Target, a NUDIX domain protein from Ruegeria: MDQRTEQVAALPLQLFGGRLKVLLITSRDTGRWIMPKGWPMDGEQDWRAAEIEALEEAGVEGTISRKPIGEFEYAKVFNDGTSVQVKATVYPLYVDKVKRRWKERHQRKRHWFSPKGAAKALKQPELEDLLLDLKNDPRKNKSIRELLP

Starting design, a 71-residue minibinder: QLTFEDQDDADDYAVQVFMDLLDANGVTGDDDDDALIDYLIQQARDSVEEQGYEFTEEVRADAAELLRSTQ

Backbone model:
């Protein structure tokens, strides 16, 4: 039985006319809007694992922050009906390439959201203030400021 | 017909329509010509306006940035 309770997530961002937008994908199981995320990878830093998940799940590449900007918890339900609480650590990724072909393109949809739209779609209370700051003052956060062109 | 609470939500829909058109037509920022891109922008405009929304100059600029980043 897999006892892992920590994941890594990428928050894919891009400037559209001076406004940040967030790329989200659908989960494979329920079709809910999520960030690209997965388990830590042996031999990889957590930020690098998040970068890999963004490419594989969402088809995006760019510059990822090596420092997280937030975290959230959710209940992961397995096929046998058991569940565990998982904590996902969030690394912002500034997207400069959106690939038309990627590993999971047939399993997932991807959409660009405003920060407000992303907050509504994610439904993660821990992320609401972070996403509001992306709308109102994205350069307030040092890690975000260093990613933006 | 869709109804949005603010312009950001309407803009998100418009940009997504354009993203879907790029994917359906296999269009990237490296390989595209102006005539095809103009055609797809017009298709996105028509789709958005049929839903009752304005296709704004901000959305056009957002679409250009999306295309430039599409590989």
């Amino acid at each position: 039985m897999d006892q892992r309770t920590e994941q890594v997530a990428a928050l894919p961002l891009q400037l559209f006319g001076g406004r940040l937008k967030v790329l989200l994908i659908t989960s494979r199981d329920t079709g809910r809007w999520i960030m690209p995320k997965g388990w830590p990878m042996d031999g990889e830093q957590d930020w690098r694992a998040a970068e890999i998940e963004a490419l594989e799940e969402a088809g995006v590449e760019g510059t990822i922050s090596r420092k997280p900007i937030g975290e959230f918890e959710y209940a992961k339900v397995f096929n046998d009906g058991t569940s565990v609480q998982v904590k996902a650590t969030v690394y912002p990724l500034y997207v400069d390439k959106v690939k038309r072909r990627w590993k999971e393109r047939h399993q997932r949809k991807r959409h660009w959201f405003s920060p407000k739209g992303a907050a509504k779609a994610l439904k993660q209370p821990e992320l609401e203030d972070l996403l509001l700051d992306l709308k109102n003052d994205p350069r307030k956060n040092k890690s975000i400021r260093e990613l933006l062109p | 017909q869709l109804t949005f609470e603010d312009q950001d939500d309407a803009d998100d829909y418009a940009v997504q329509v354009f993203m879907d058109l790029l994917d359906a037509n296999g269009v990237t920022g490296d390989d595209d010509d102006d005539a095809l891109i103009d055609y797809l922008i017009q298709q996105a405009r028509d789709s958005v306006e049929e839903q009752g929304y304005e296709f704004t100059e901000e959305v056009r600029a957002d679409a250009a940035e999306l295309l430039r980043s599409t590989q």

The site spans target strands and loops rich in lysine, arginine and aromatic residues, along with a helix carrying Lys116 and Lys120. The binder's helix 1 lies along target Arg110 to Ser114, while its helix 3 and tail reach target Phe16 and Val98. All structures and binding outcomes here are computed, not measured.

## Round 1

What does p.Asp12Asn do? Binder Asp12, in helix 1, forms a salt bridge with target Lys21, rests against Phe113 and hydrogen-bonds to Ser114.

Result: Predicted binding is reduced relative to the starting design, and the variant has no reliable placement. Asparagine is similar in size but neutral, so the charge probably matters.

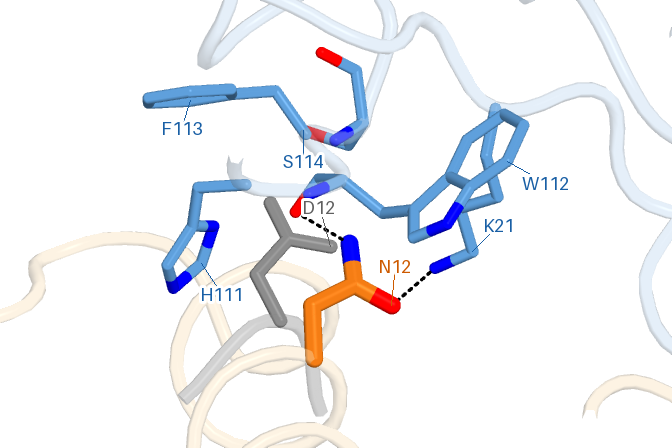
p.Asp12Asn near target Lys21 and Ser114, with the old side chain gray, the new one orange and target residues blue. The close-ups each come from a single predicted structure, whose polar contacts are dashed; the text goes by what most predictions agree on, which may be fewer bonds.

## Round 2

How does p.Gln16Val + p.Gly26Asp fare? Binder Gln16, in helix 1, contacts target His111 and the Arg110 backbone; the binder's loop residue Gly26 grazes target Arg100.

Result: The pair underperforms in silico. Its docking is uncertain, and neither change can be blamed alone.

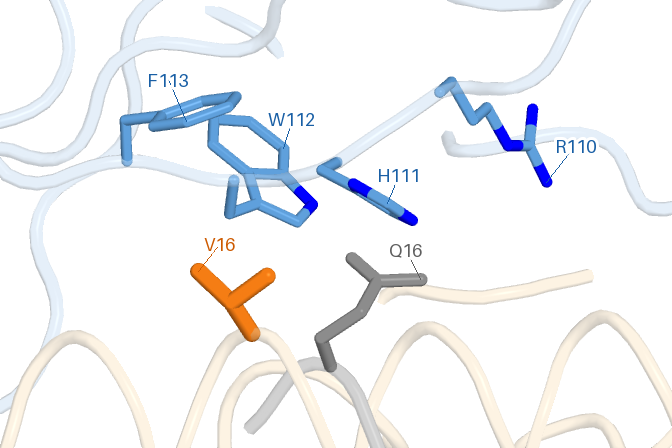
p.Gln16Val beside target Arg110 and His111.

## Round 3

What follows from p.Ser69Pro? In helix 3, binder Ser69 hydrogen-bonds to target Gln14 and pairs backbones with Val98.

Result: Predicted affinity decreases, with no dependable pose. Proline lacks both a hydroxyl and a backbone NH, and may also distort the helix end.

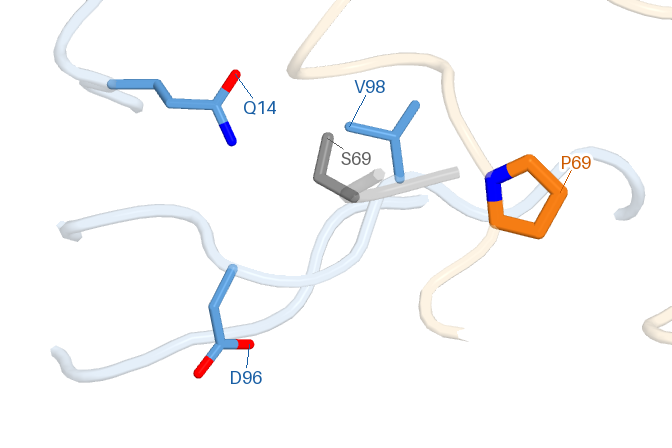
p.Ser69Pro, overlaid on the earlier pose, near target Gln14 and Val98.

## Round 4

What about p.Asp6Ala + p.Asp12Arg? Binder Asp6, in a loop, pairs with target Lys116, as binder Asp12 does with target Lys21.

Result: This is a predicted loss, and the binding mode is unresolved. Removing one negative charge and reversing another plausibly suits these lysines poorly.

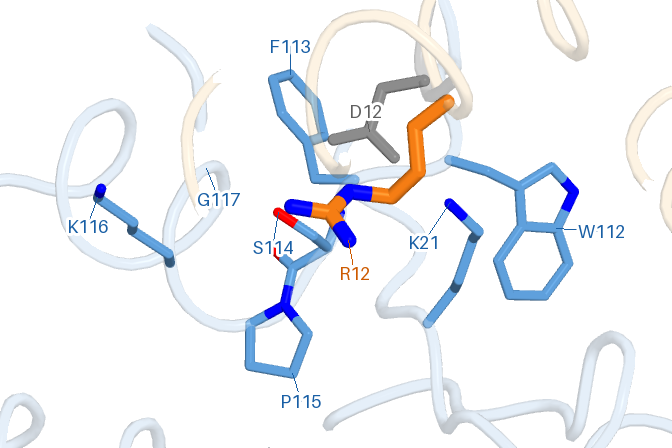
p.Asp12Arg, overlaid on the earlier pose, near target Lys21 and Ser114.

## Round 5

How does p.Asp23Lys compare? Binder Asp23, in helix 1, only brushes target Arg100 and Arg110.

Result: The variant underperforms in silico and cannot be placed with confidence. The nearby arginines may repel lysine.

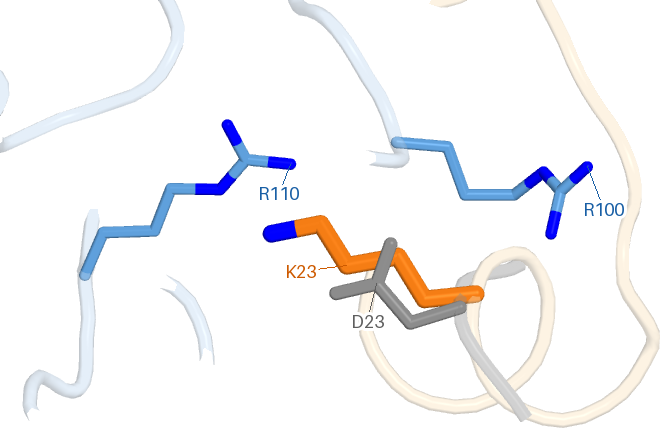
p.Asp23Lys, overlaid on the earlier pose, with target Arg100 and Arg110.

## Round 6

What happens with p.Asp12Gln, which replaces the binder's contact with target Lys21, Phe113 and Ser114?

Result: Predicted binding is reduced, leaving the starting design as the current lead. No trustworthy pose emerges, but a longer amide apparently cannot replace the carboxylate either.

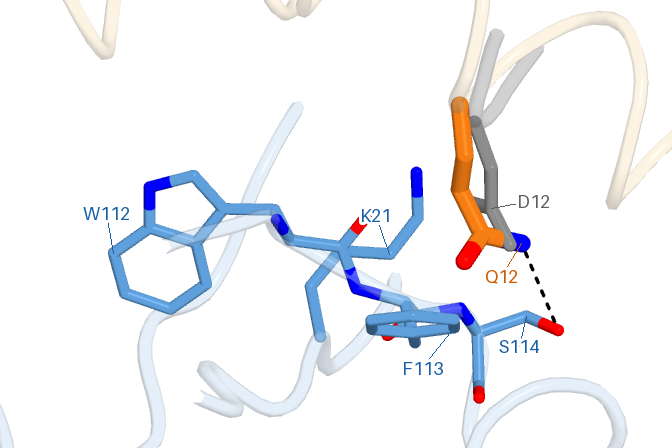
p.Asp12Gln beside target Lys21, Phe113 and Ser114.

## Round 7

What does p.Gly26Asp + p.Glu65Gln do? Binder Gly26 grazes target Arg100, and binder Glu65, in helix 3, hardly reaches target Leu15.

Result: Predicted affinity increases greatly, and this becomes the current lead. Asp26 forms salt bridges with target Arg100 and Arg101. Gln65 hydrogen-bonds to target Gln14 and the Leu15 backbone and lies against Phe16. Both the added charge pairing and the amide's bonds may help; their shares are unknown.

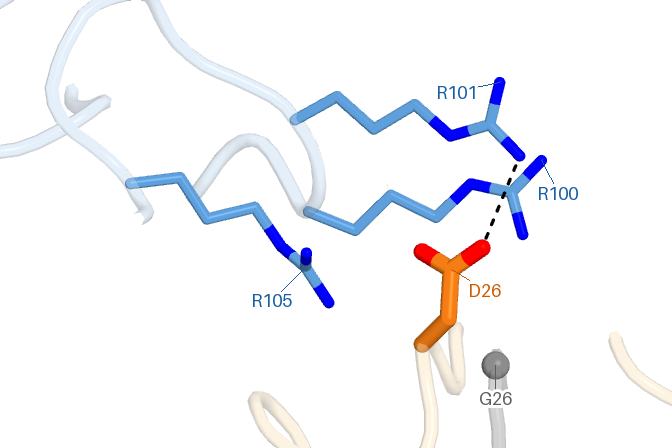
p.Gly26Asp with target Arg100, Arg101 and Arg105.

## Round 8

How does p.Asp12Tyr fare? Binder Asp12 still engages target Lys21, Phe113 and Ser114.

Result: The predicted loss is large. Tyr12 retains only the Phe113 contact, and binder Asp9 loses its salt bridge to target Lys120. As with the other replacements here, the missing carboxylate is a likely cause.

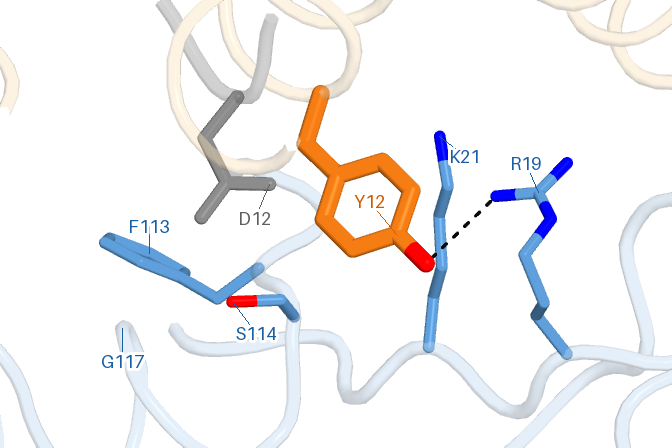
p.Asp12Tyr near target Lys21 and Phe113.

## Round 9

What comes of p.Thr28Gly? Binder Thr28, in a loop, leans against target Arg100.

Result: The variant far outperforms the current lead in silico and replaces it. Gly28 scarcely meets Arg100, but binder Asp30 and Asp31 now form salt bridges with that arginine, and binder Asp9 pairs with target Lys116. A smaller, more flexible residue may let the loop's acids close in.

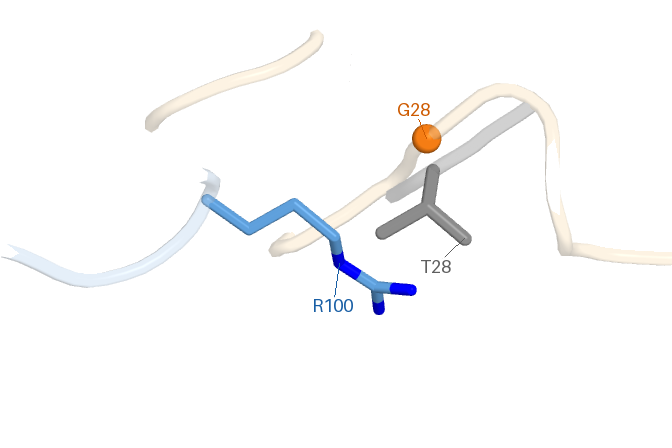
p.Thr28Gly beside target Arg100.

## Round 10

What about p.Gln65Met + p.Leu66Phe in helix 3? Binder Gln65 bonds to target Gln14 and Leu15, while binder Leu66 skims target Phe16 and Trp112.

Result: Predicted binding is sharply reduced, and the pose becomes uncertain. Methionine cannot reproduce the amide's hydrogen bonds, and phenylalanine might crowd the interface; either could be responsible.

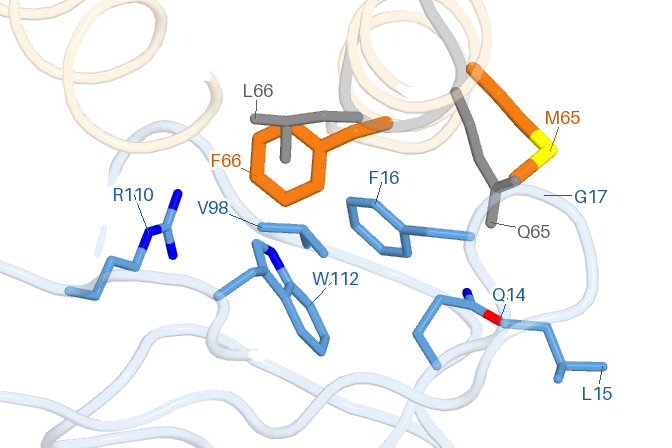
p.Gln65Met + p.Leu66Phe near target Gln14, Phe16 and Trp112.

## Round 11

How does p.Asp8Glu compare? In the current lead, binder Asp8 of helix 1 makes only glancing contact with target Lys116.

Result: Predicted binding is improved, and the change is carried forward. Glu8 forms salt bridges with target Lys116 and Lys135, probably because the extra methylene extends its reach. Binder Gln16 also gains a hydrogen bond to the target's Trp112 backbone.

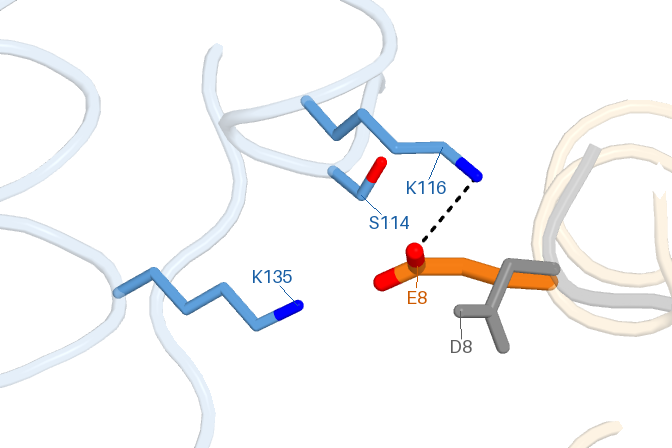
p.Asp8Glu with target Lys116 and Lys135.

## Round 12

What does p.Asp62Trp do? Binder Asp62, in helix 3, touches target Phe16 and forms salt bridges with Arg19 and Lys21.

Result: Predicted affinity decreases. Trp62 lies against target Phe16 and Lys21, but the salt bridges disappear, as does the one from binder Asp12 to Lys21. Added packing apparently cannot repay the lost charge pairing.

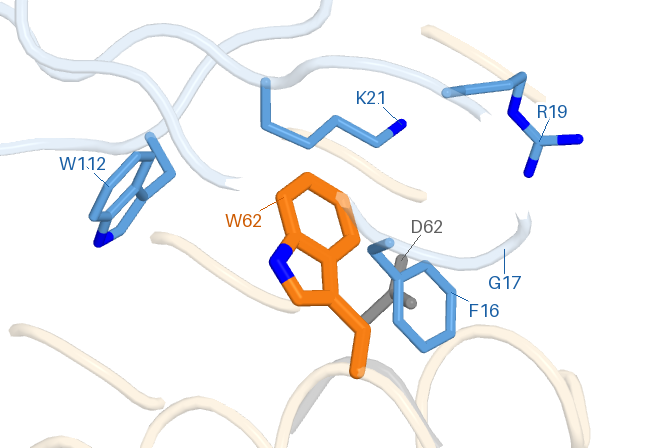
p.Asp62Trp among target Phe16, Arg19 and Lys21.

## Round 13

What follows from p.Gln16Gly + p.Glu58Gln? Binder Gln16 contacts target His111 and Trp112; binder Glu58, in helix 3, forms a salt bridge with target Arg19.

Result: Predicted binding is about unchanged, and the current lead stays. The Gly16 backbone bonds to target His111, and Gln58 still touches Arg19. Binder Glu8, Asp9 and Asp12 lose salt bridges, perhaps offset by new packing against target Leu23 and Val98.

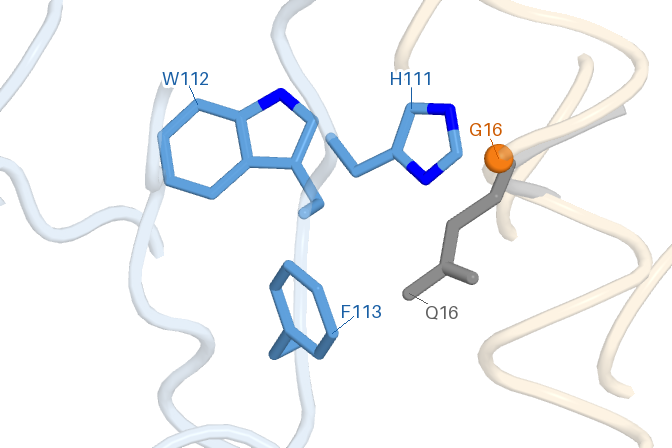
p.Gln16Gly beside target His111 and Trp112.

## Round 14

How does p.Met19Gln fare? Binder Met19, in helix 1, lies across target Arg110, His111 and Trp112.

Result: Predicted affinity holds roughly level, and the change is not kept. Gln19 retains only the Arg110 contact, while binder Leu66 settles against target Trp112, possibly compensating.

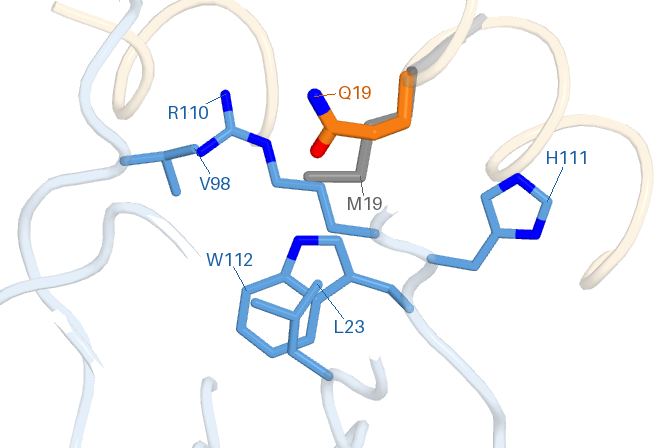
p.Met19Gln near target Arg110, His111 and Trp112.

## Round 15

What about p.Asp34Glu + p.Glu58Gln? Binder Asp34, in helix 2, has no lasting target contact, whereas binder Glu58 pairs with target Arg19.

Result: The pair performs about the same in silico and is not adopted. Glu34 remains unengaged, and Gln58 rests on Arg19 without the salt bridge, suggesting that bridge is dispensable.

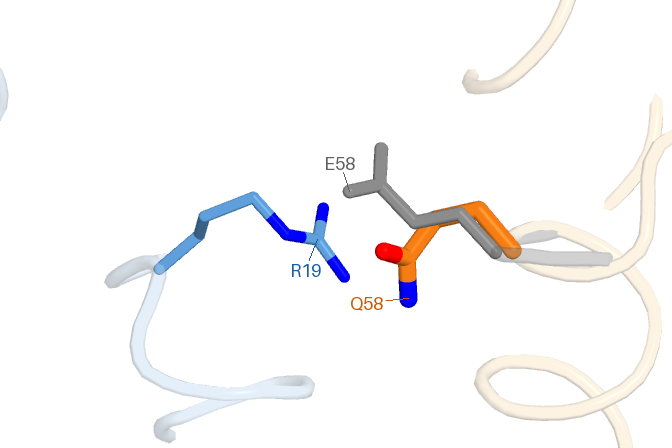
p.Glu58Gln beside target Arg19.

## Round 16

What happens with p.Asp20Glu + p.Asp26Glu? Binder Asp20, in helix 1, hydrogen-bonds to target His111; binder Asp26 pairs with target Arg100 and Arg101.

Result: Together they bring a predicted loss. Glu20 keeps its His111 contacts, while Glu26 trades the Arg100 salt bridge for one with target Arg105. Charge is conserved, so length probably matters at one or both positions.

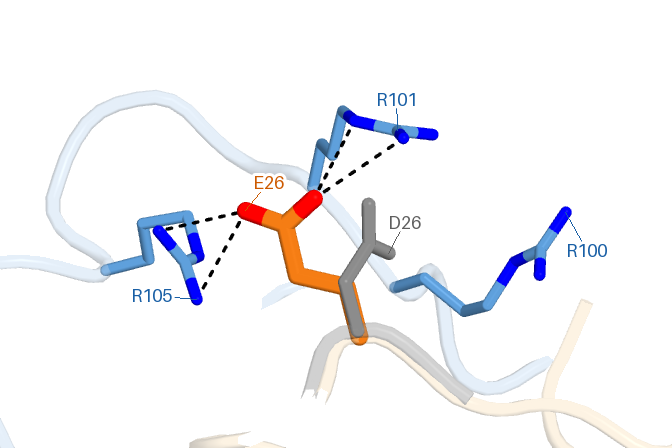
p.Asp26Glu with target Arg100, Arg101 and Arg105.

## Round 17

How does p.Asp20Gln + p.Glu58Gln compare? These binder acids contact target His111 and Arg19, respectively.

Result: The variant underperforms in silico. Both glutamines hydrogen-bond to those same partners, and Gln20 also touches target Lys109, but helix 1 loses contacts with target Phe113 and the Trp112 backbone. Since p.Glu58Gln is tolerated in earlier pairs, position 20 is the likelier cause, though it is not tested alone.

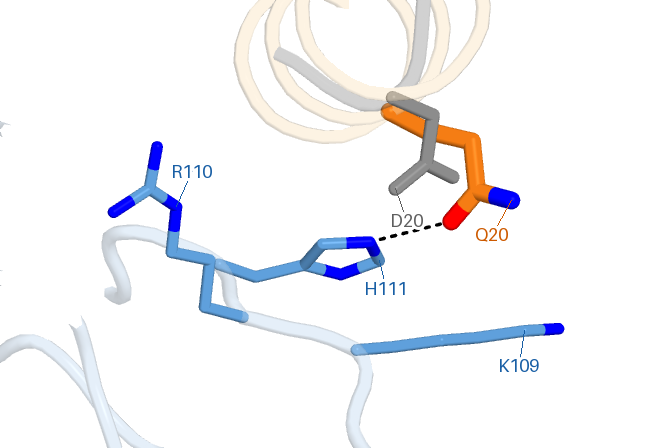
p.Asp20Gln near target Lys109 and His111.

## Round 18

What does p.Glu8Leu do? Binder Glu8 forms salt bridges with target Lys116 and Lys135.

Result: Predicted affinity decreases. Leu8 finds no stable partner, and helix 1 again loses contacts with target Phe113 and Trp112. This position seems to need both reach and negative charge.

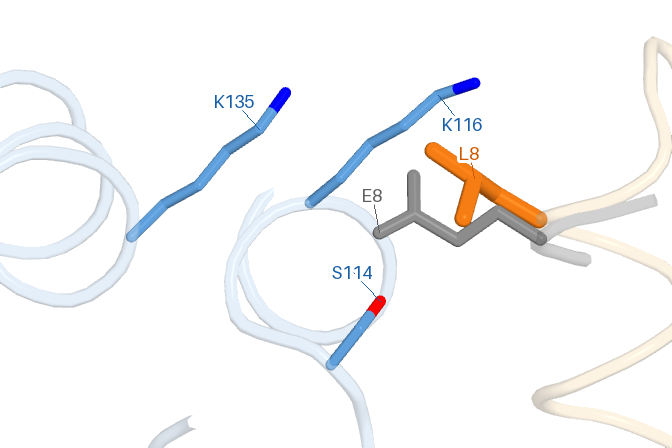
p.Glu8Leu near target Lys116 and Lys135.

## What does this target want from a binder?

The best design carries p.Asp8Glu + p.Gly26Asp + p.Thr28Gly + p.Glu65Gln and far outperforms the starting design in silico, with a confidently modelled interface.

Final design: QLTFEDQEDADDYAVQVFMDLLDANDVGGDDDDDALIDYLIQQARDSVEEQGYEFTEEVRADAAQLLRSTQ

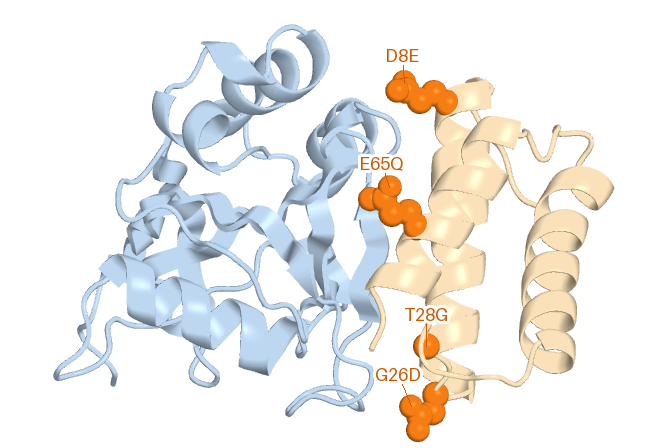
The final complex, with the target pale blue, the binder pale orange and side chains that differ from the start as orange spheres.

The predictions favor well-placed acids facing this basic surface. On the binder's helix 1, they prefer Asp12 against target Lys21 and Ser114, and the longer Glu8 toward target Lys116 and Lys135. In the following binder loop, they favor Gly28, with Asp26, Asp30 and Asp31 gathered around target Arg100. On helix 3, they favor Asp62 by target Arg19 and Lys21, the amide of Gln65 by target Gln14 and Leu15, and Ser69 pairing backbones with target Val98. Support for binder Asp26 and Gln65, and for keeping Asp20, comes only from paired changes.

Binder positions 19, 34 and 58 appear tolerant of the polar replacements tried, while the evidence at 16 is mixed. The predictions argue against replacing Asp12, placing lysine at 23 or proline at 69, and exchanging the acids at 8 or 62 for hydrophobic side chains.